# Mutating a minibinder against a carrier domain-containing protein

The target is a carrier domain-containing protein from Aurantimonas.

Target sequence: MTTMTDSDSESRVAAIVADILGVDPGAITPATRADEVASWDSFALVRIVFALEAEFGVRLTMAEIEAIDGVPALLRAVGIDRLRDAKGR

Starting binder sequence: MNAFEYFRFLLKKELEKIKDPEVREVLLSKLEYFFREVERLKVSDEKFREYATEFAKTLHELKKKADKGEITAEEARRELESLIYSLFNQ

Predicted complex (target, then binder):
């Protein structure tokens, strides 16, 4: 089992988002907002949520999904704090 | 509203933006059918996520083609019927 870091998690989230949105990998950063990318619509949101759930082993709540307005919200929803708490020690 | 209903709402909202009324009607009808079948067949949470991912991807592609005038309602219907059949008859 590998140790996750904030930088590693940010890279994994950005890569998944870029792939689903059909944009260059560098076009998505930890600060990217959904309204900055034309292909970020609700179809993409559904696919992104399910891909991140699978990648990080989590299930997002409706409240978390409803709050997603960009990569910062995605990082919070799959966040290091959530994953750290779920693993315990 | 649960996450299942919220995803249906999100997808419906995007489909309502389609300007071609015949394509819009077909896609909305198939969206409703898809979610009714998920409920009727008591599709597991895991399978729902798999099916919904593929369904959302296809809806995105069809909306994109419809917005460019590159697909007819009949072509969209055939593609969605084929996908739905393949998802629920595995």

All structures and outcomes here are predicted by a computational model, and none has been tested in the laboratory.

## 1. E14W and F48V

In the starting binder, the first baseline, Glu14 of helix 1 lies against the target's Asp41, Ser42 and Phe43 and hydrogen-bonds to the Ser42 backbone. Phe48, in binder helix 3, grazes target Phe50.

The variant ranks far lower. The model cannot place it reliably, so there are no new contacts to interpret. One possible cause is that tryptophan cannot accept a hydrogen bond as glutamate does.

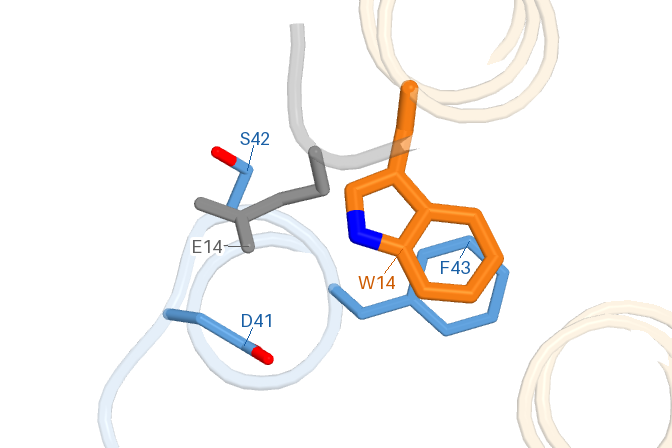
E14W beside target Asp41, Ser42 and Phe43, with the old side chain in gray, the new one in orange and target residues in blue. Here and below, any dashes link polar atoms that lie close in one sampled model; the description keeps to bonds found in a majority of the models.

## 2. E14D and L15R

E14D shortens the binder's acidic side chain at target Ser42, while L15R puts a charge in place of a leucine that rests on target Phe43.

The predicted loss is large. Asp14 still hydrogen-bonds to Ser42 but no longer reaches Phe43, and Arg15 finds no lasting partner. Binder Phe7 and Leu11 also lose touch with target Ile65 and Val46, respectively. Poorer nonpolar packing may be responsible, though either mutation could cause it.

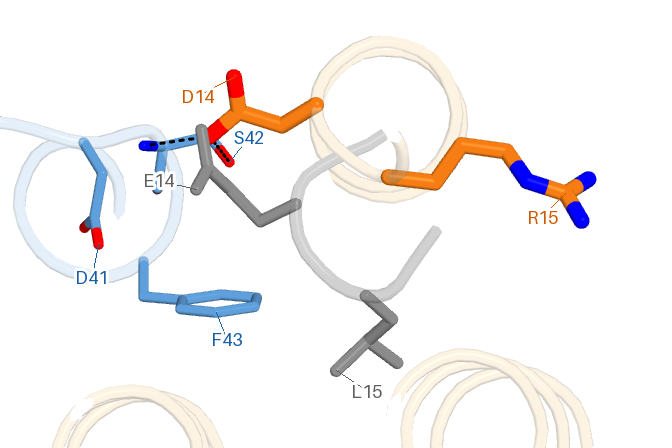
E14D and L15R with target Asp41, Ser42 and Phe43.

## 3. K13S and R49N

Binder Lys13 has no consistent contact with the target. Arg49, in helix 3, touches target Phe50 and forms a salt bridge with Glu53, but also lies against the target's like-charged Arg59.

By the model, this variant is less likely to bind. Ser13 stays out of the interface, and Asn49 retains only the Phe50 contact. Losing the salt bridge probably costs more than is saved by removing the repulsion.

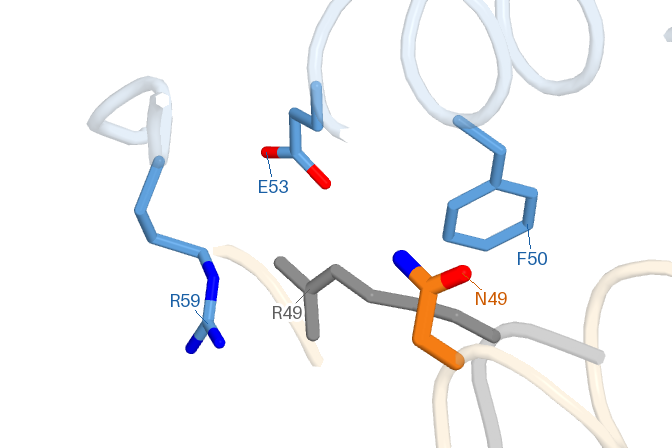
R49N with target Phe50, Glu53 and Arg59.

## 4. Y6F and L10W

Both mutations fall in binder helix 1, where Tyr6 covers target Met62, Ile65 and Glu66, and Leu10 lightly brushes target Ser42 and Leu45.

Together they are predicted to destabilize the complex greatly. Phe6 keeps the tyrosine's partners, whereas Trp10 makes only glancing contacts despite its size, and binder Phe7 parts from Ile65. The bulky indole may disturb the seating of the helix, although the missing hydroxyl could also matter.

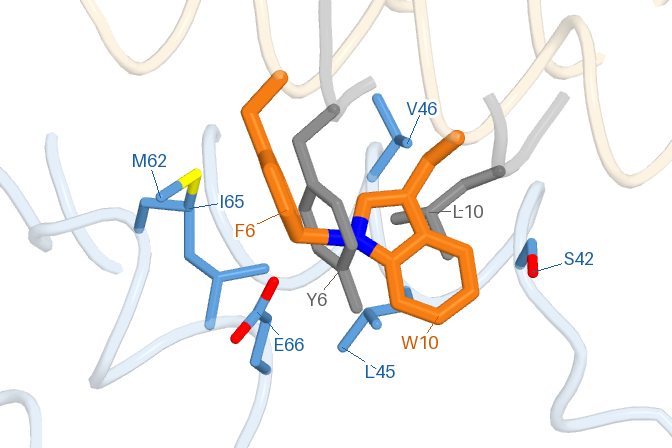
Y6F and L10W among target Ser42, Leu45, Val46, Met62, Ile65 and Glu66.

## 5. Y6L and R49K

Leucine replaces the binder's ring over target Met62, Ile65 and Glu66, and lysine replaces the arginine paired with target Glu53.

The variant ranks lower than the baseline. Leu6 touches the same residues, and Lys49 keeps the salt bridge and the contact with target Phe50 while remaining near target Arg59. These contacts do little to explain the loss, though leucine may cover its patch less fully than a ring.

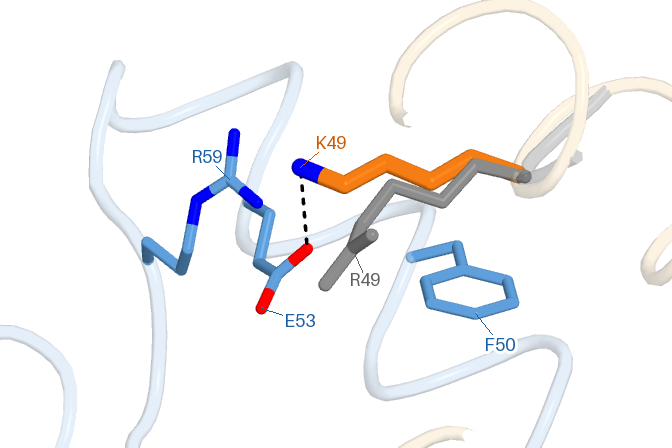
R49K with target Phe50, Glu53 and Arg59.

## 6. L11M and T53S

Leu11 of binder helix 1 sits against target Phe43 and Val46. Thr53 of helix 3 only skims target Arg47 and Phe50.

The ranking is essentially unchanged, and the starting design remains the baseline. Met11 keeps Phe43 but not Val46, and Ser53 remains peripheral. Elsewhere in the binder, Glu14 adds a hydrogen bond to target Ser42, while Lys63 leaves Phe43. These small shifts may offset one another.

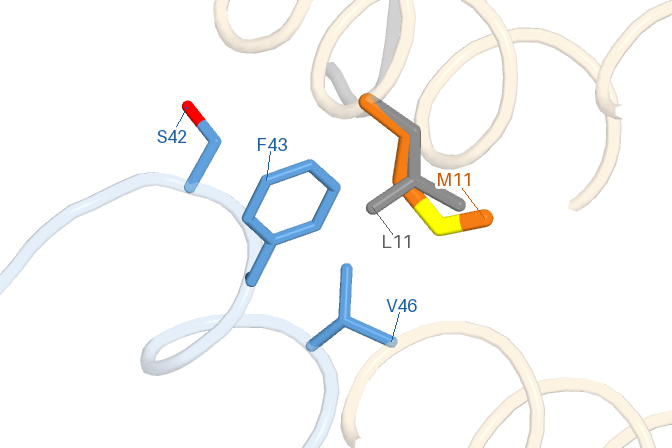
L11M with target Ser42, Phe43 and Val46.

## 7. D45E and R49K

Both mutations preserve charge in binder helix 3. Asp45 forms a salt bridge with target Arg59, and Arg49 crowds that same arginine while pairing with target Glu53.

The result is a predicted gain, and both mutations enter the baseline. Glu45 now lies against Arg59 as well as pairing with it. Lys49 holds target Phe50 and Glu53 but is clear of Arg59, unlike in variant 5, and binder Glu14 adds a hydrogen bond to target Ser42. A longer acid and a smaller base plausibly keep the attractions with less repulsion, but neither can be credited alone.

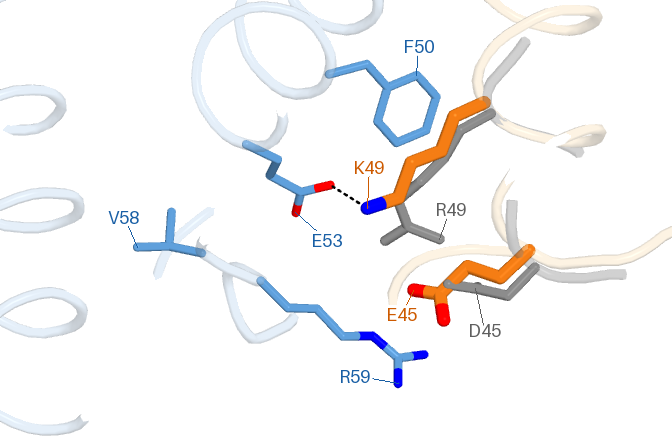
R49K and D45E with target Phe50, Glu53, Val58 and Arg59.

## 8. Y6F and E14R

Binder Tyr6, over target Met62, Ile65 and Glu66, loses its hydroxyl. Binder Glu14, which hydrogen-bonds to target Ser42 beside the negatively charged Asp41, has its charge reversed.

The model finds this variant much less likely to bind than the new baseline. Phe6 keeps the same neighbors, and Arg14 forms a salt bridge with Asp41 but gives up the bonds to Ser42. Those bonds may be worth more than the charge pair. However, both variants carrying Y6F fare badly, so the hydroxyl remains a suspect.

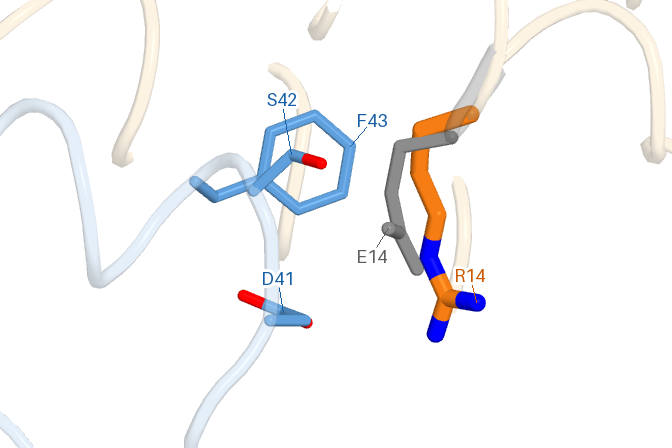
E14R with target Asp41, Ser42 and Phe43.

## 9. Y6V and E45D

Y6V puts a short, branched side chain where the binder meets target Met62, Ile65 and Glu66. E45D restores the original aspartate opposite target Arg59.

A large predicted loss follows. Val6 reaches only Ile65, Asp45 no longer holds Arg59, and binder Phe7 loses target Val49 and Ile65. Aspartate makes the salt bridge in the starting design, so its failure here may reflect altered surroundings or a shifted binder more than length alone.

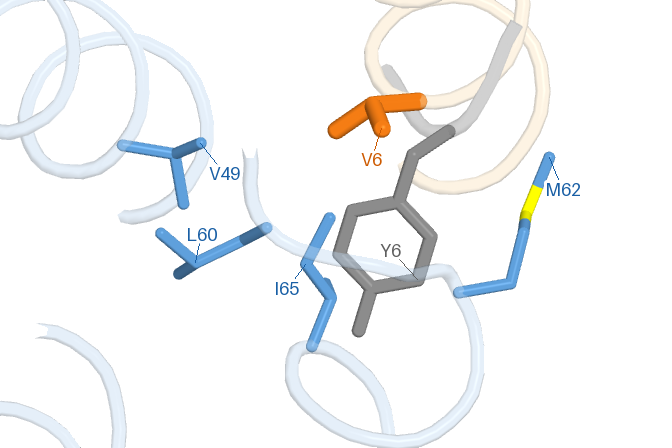
Y6V with target Val49, Leu60, Met62 and Ile65, the old binder superimposed on the new pose.

## 10. L15G and K49M

Binder Leu15 touches target Phe43, while binder Lys49 lies along target Phe50 and pairs with Glu53.

The variant falls far below the baseline in rank, and the model settles on no trustworthy arrangement of the complex. Chemistry suggests reasons: glycine removes a nonpolar side chain and tends to weaken helices, and methionine cannot form a salt bridge.

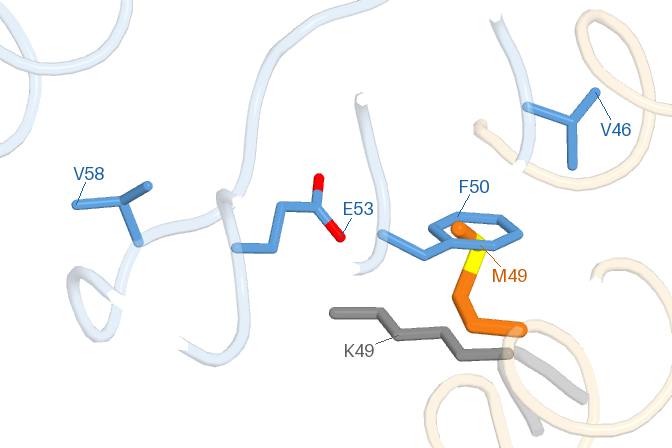
K49M with target Val46, Phe50, Glu53 and Val58, the variant superimposed on the earlier design's pose.

## 11. F48L and L59N

These residues of binder helix 3 each meet a target ring in the baseline: Phe48 contacts Phe50, and Leu59 contacts Phe43.

The mutations are predicted to destabilize the complex severely. Leu48 makes no sustained contact, and Asn59 stays beside Phe43 but offers it a polar amide. Both target rings probably lose favorable hydrophobic cover.

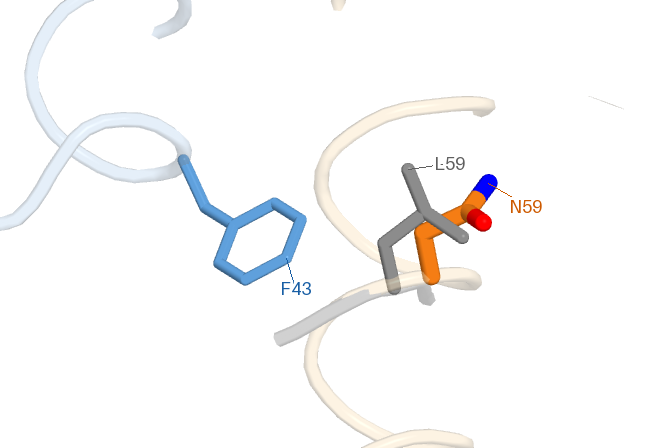
L59N with target Phe43.

## 12. F48Y and A56E

F48Y adds a hydroxyl to the binder ring beside target Phe50. A56E places an acid in helix 3 where a small alanine fits against target Phe43 and Val46.

This variant is far less likely to bind, by the model. Tyr48 keeps Phe50, and Glu56 gains a salt bridge with target Arg47 but loses Val46, while binder Leu15 separates from Phe43. The larger, charged side chain may disrupt a snug nonpolar site, although a cost from Tyr48 cannot be excluded.

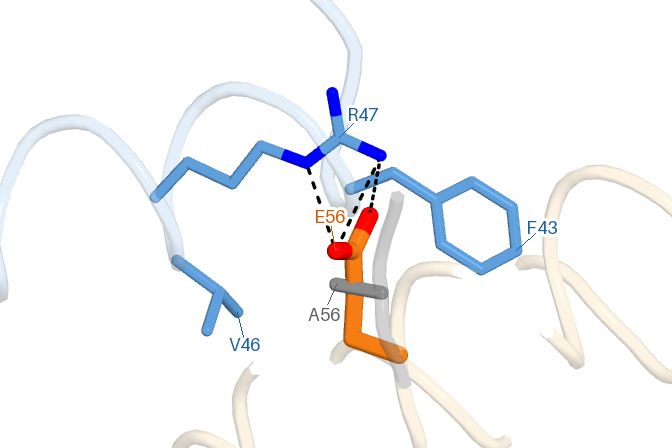
A56E with target Phe43, Val46 and Arg47.

## 13. T53R and L59Q

Binder Thr53 has only marginal contact with target Arg47 and Phe50, and binder Leu59 leans on target Phe43.

The pair brings a predicted loss. Arg53 reaches target Phe50 and Ala51, and Gln59 remains at Phe43. However, binder Glu14 loses its hydrogen bonds to target Ser42, and binder Ala56 leaves Phe43. As in variant 11, a polar residue at position 59 may suit the target ring poorly.

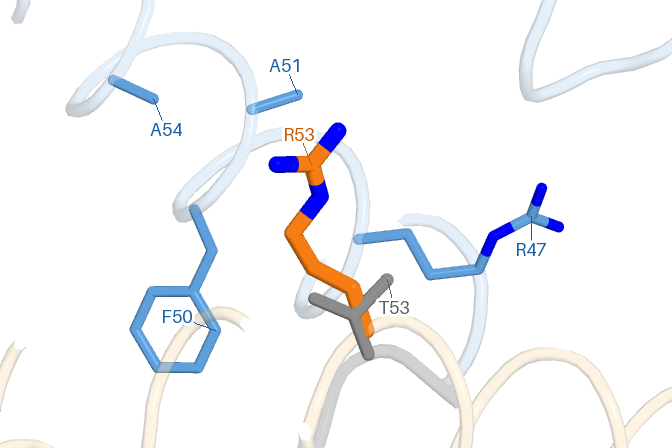
T53R with target Arg47, Phe50, Ala51 and Ala54.

## 14. A52S and H60F

In binder helix 3, Ala52 abuts target Phe50, while His60 touches target Phe43 and hydrogen-bonds to Asp41.

The model ranks the variant lower. Each new residue keeps its aromatic neighbor, but Phe60 cannot hydrogen-bond to Asp41. That missing bond is a plausible cause, as is the polar serine next to Phe50.

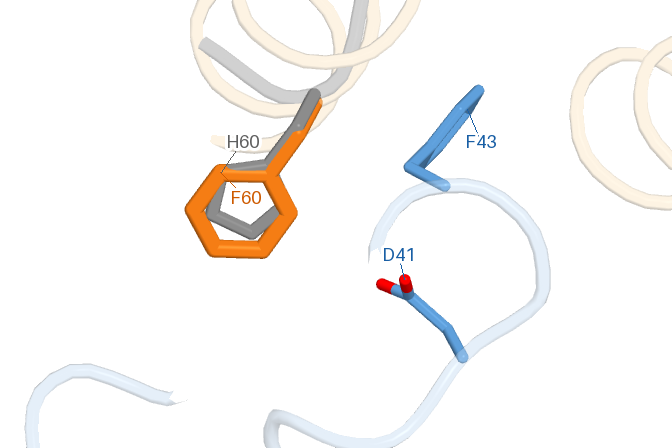
H60F with target Asp41 and Phe43.

## 15. E45R and A52G

E45R reverses the binder charge paired with target Arg59, and A52G removes the methyl group resting on target Phe50.

The predicted loss is steep. Arg45 pairs with target Glu53 and hydrogen-bonds to the backbone of target Leu60, but now confronts Arg59 with a like charge. Gly52 loses Phe50. Repulsion, lost packing and a more flexible helix may together outweigh the new bonds.

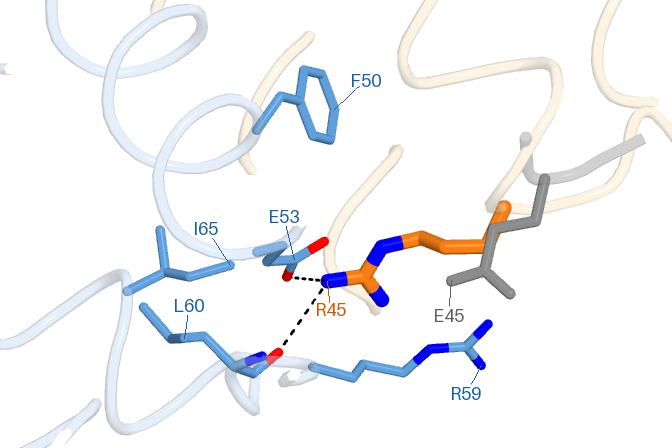
E45R with target Phe50, Glu53, Arg59, Leu60 and Ile65.

## 16. A3R and L11M

Ala3, near the start of binder helix 1, scarcely reaches target Met62 and Ile65. Binder Leu11 contacts target Ser42, Phe43 and Val46 in the baseline.

These mutations are predicted to stabilize the complex, and both are kept. Arg3 stretches along target Arg59, Met62 and Ile65, forms a salt bridge with Glu53 and hydrogen-bonds to the Leu60 backbone. Met11 touches Phe43 and Val46.

Arg3 thus makes the bonds seen for Arg45 in variant 15, but binder Glu45 remains and may offset the repulsion from Arg59. This suggests that Arg3 contributes, although neither mutation is tested alone.

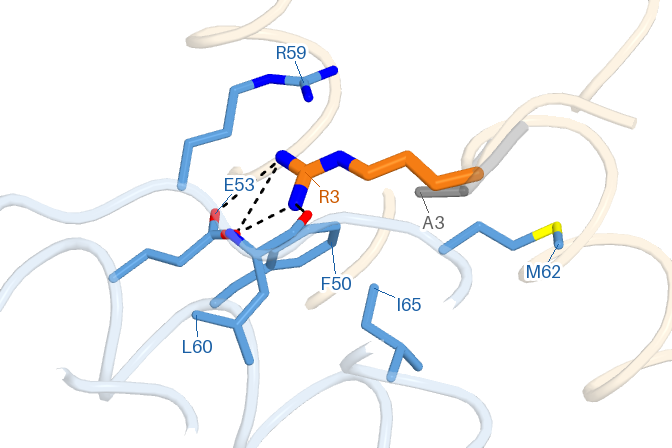
A3R with target Phe50, Glu53, Arg59, Leu60, Met62 and Ile65.

## What the predictions favor

The best design is variant 16, which carries A3R, L11M, D45E and R49K. It ranks far higher than the start, and its interface is predicted with confidence.

Final binder sequence: MNRFEYFRFLMKKELEKIKDPEVREVLLSKLEYFFREVERLKVSEEKFKEYATEFAKTLHELKKKADKGEITAEEARRELESLIYSLFNQ

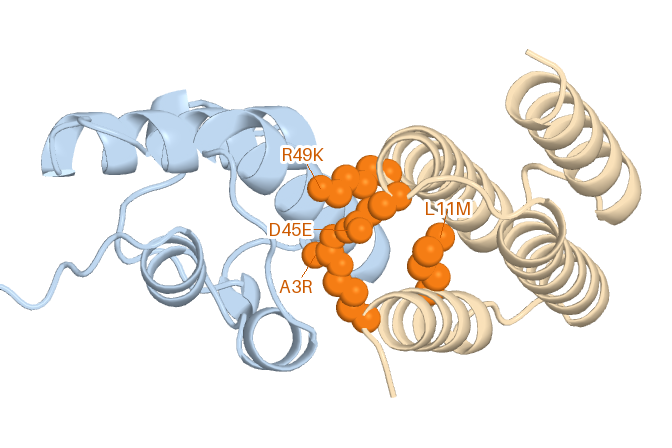
The final complex, with the target in pale blue, the binder in pale orange and side chains that differ from the start as orange spheres.

Because the mutations come in pairs, preferences at single positions are inferences. The predictions favor a largely nonpolar face on binder helices 1 and 3. Leu15, Leu59, a small Ala56 and methionine or leucine at position 11 surround target Phe43. Binder Phe7 and Phe48 cover target Phe50, and binder Tyr6 spans target Met62, Ile65 and Glu66.

At one edge, the model favors hydrogen bonds from binder Glu14 to target Ser42 and from binder His60 to target Asp41. At the other, it favors binder Glu45 opposite target Arg59, with the binder's positive Arg3 and Lys49 opposite target Glu53.

The predictions argue against shrinking the binder's aromatic residues, placing glycine in its helices, adding bulk at position 10 or making its nonpolar contacts polar. A new salt bridge appears to help only when the existing packing and polar bonds largely survive.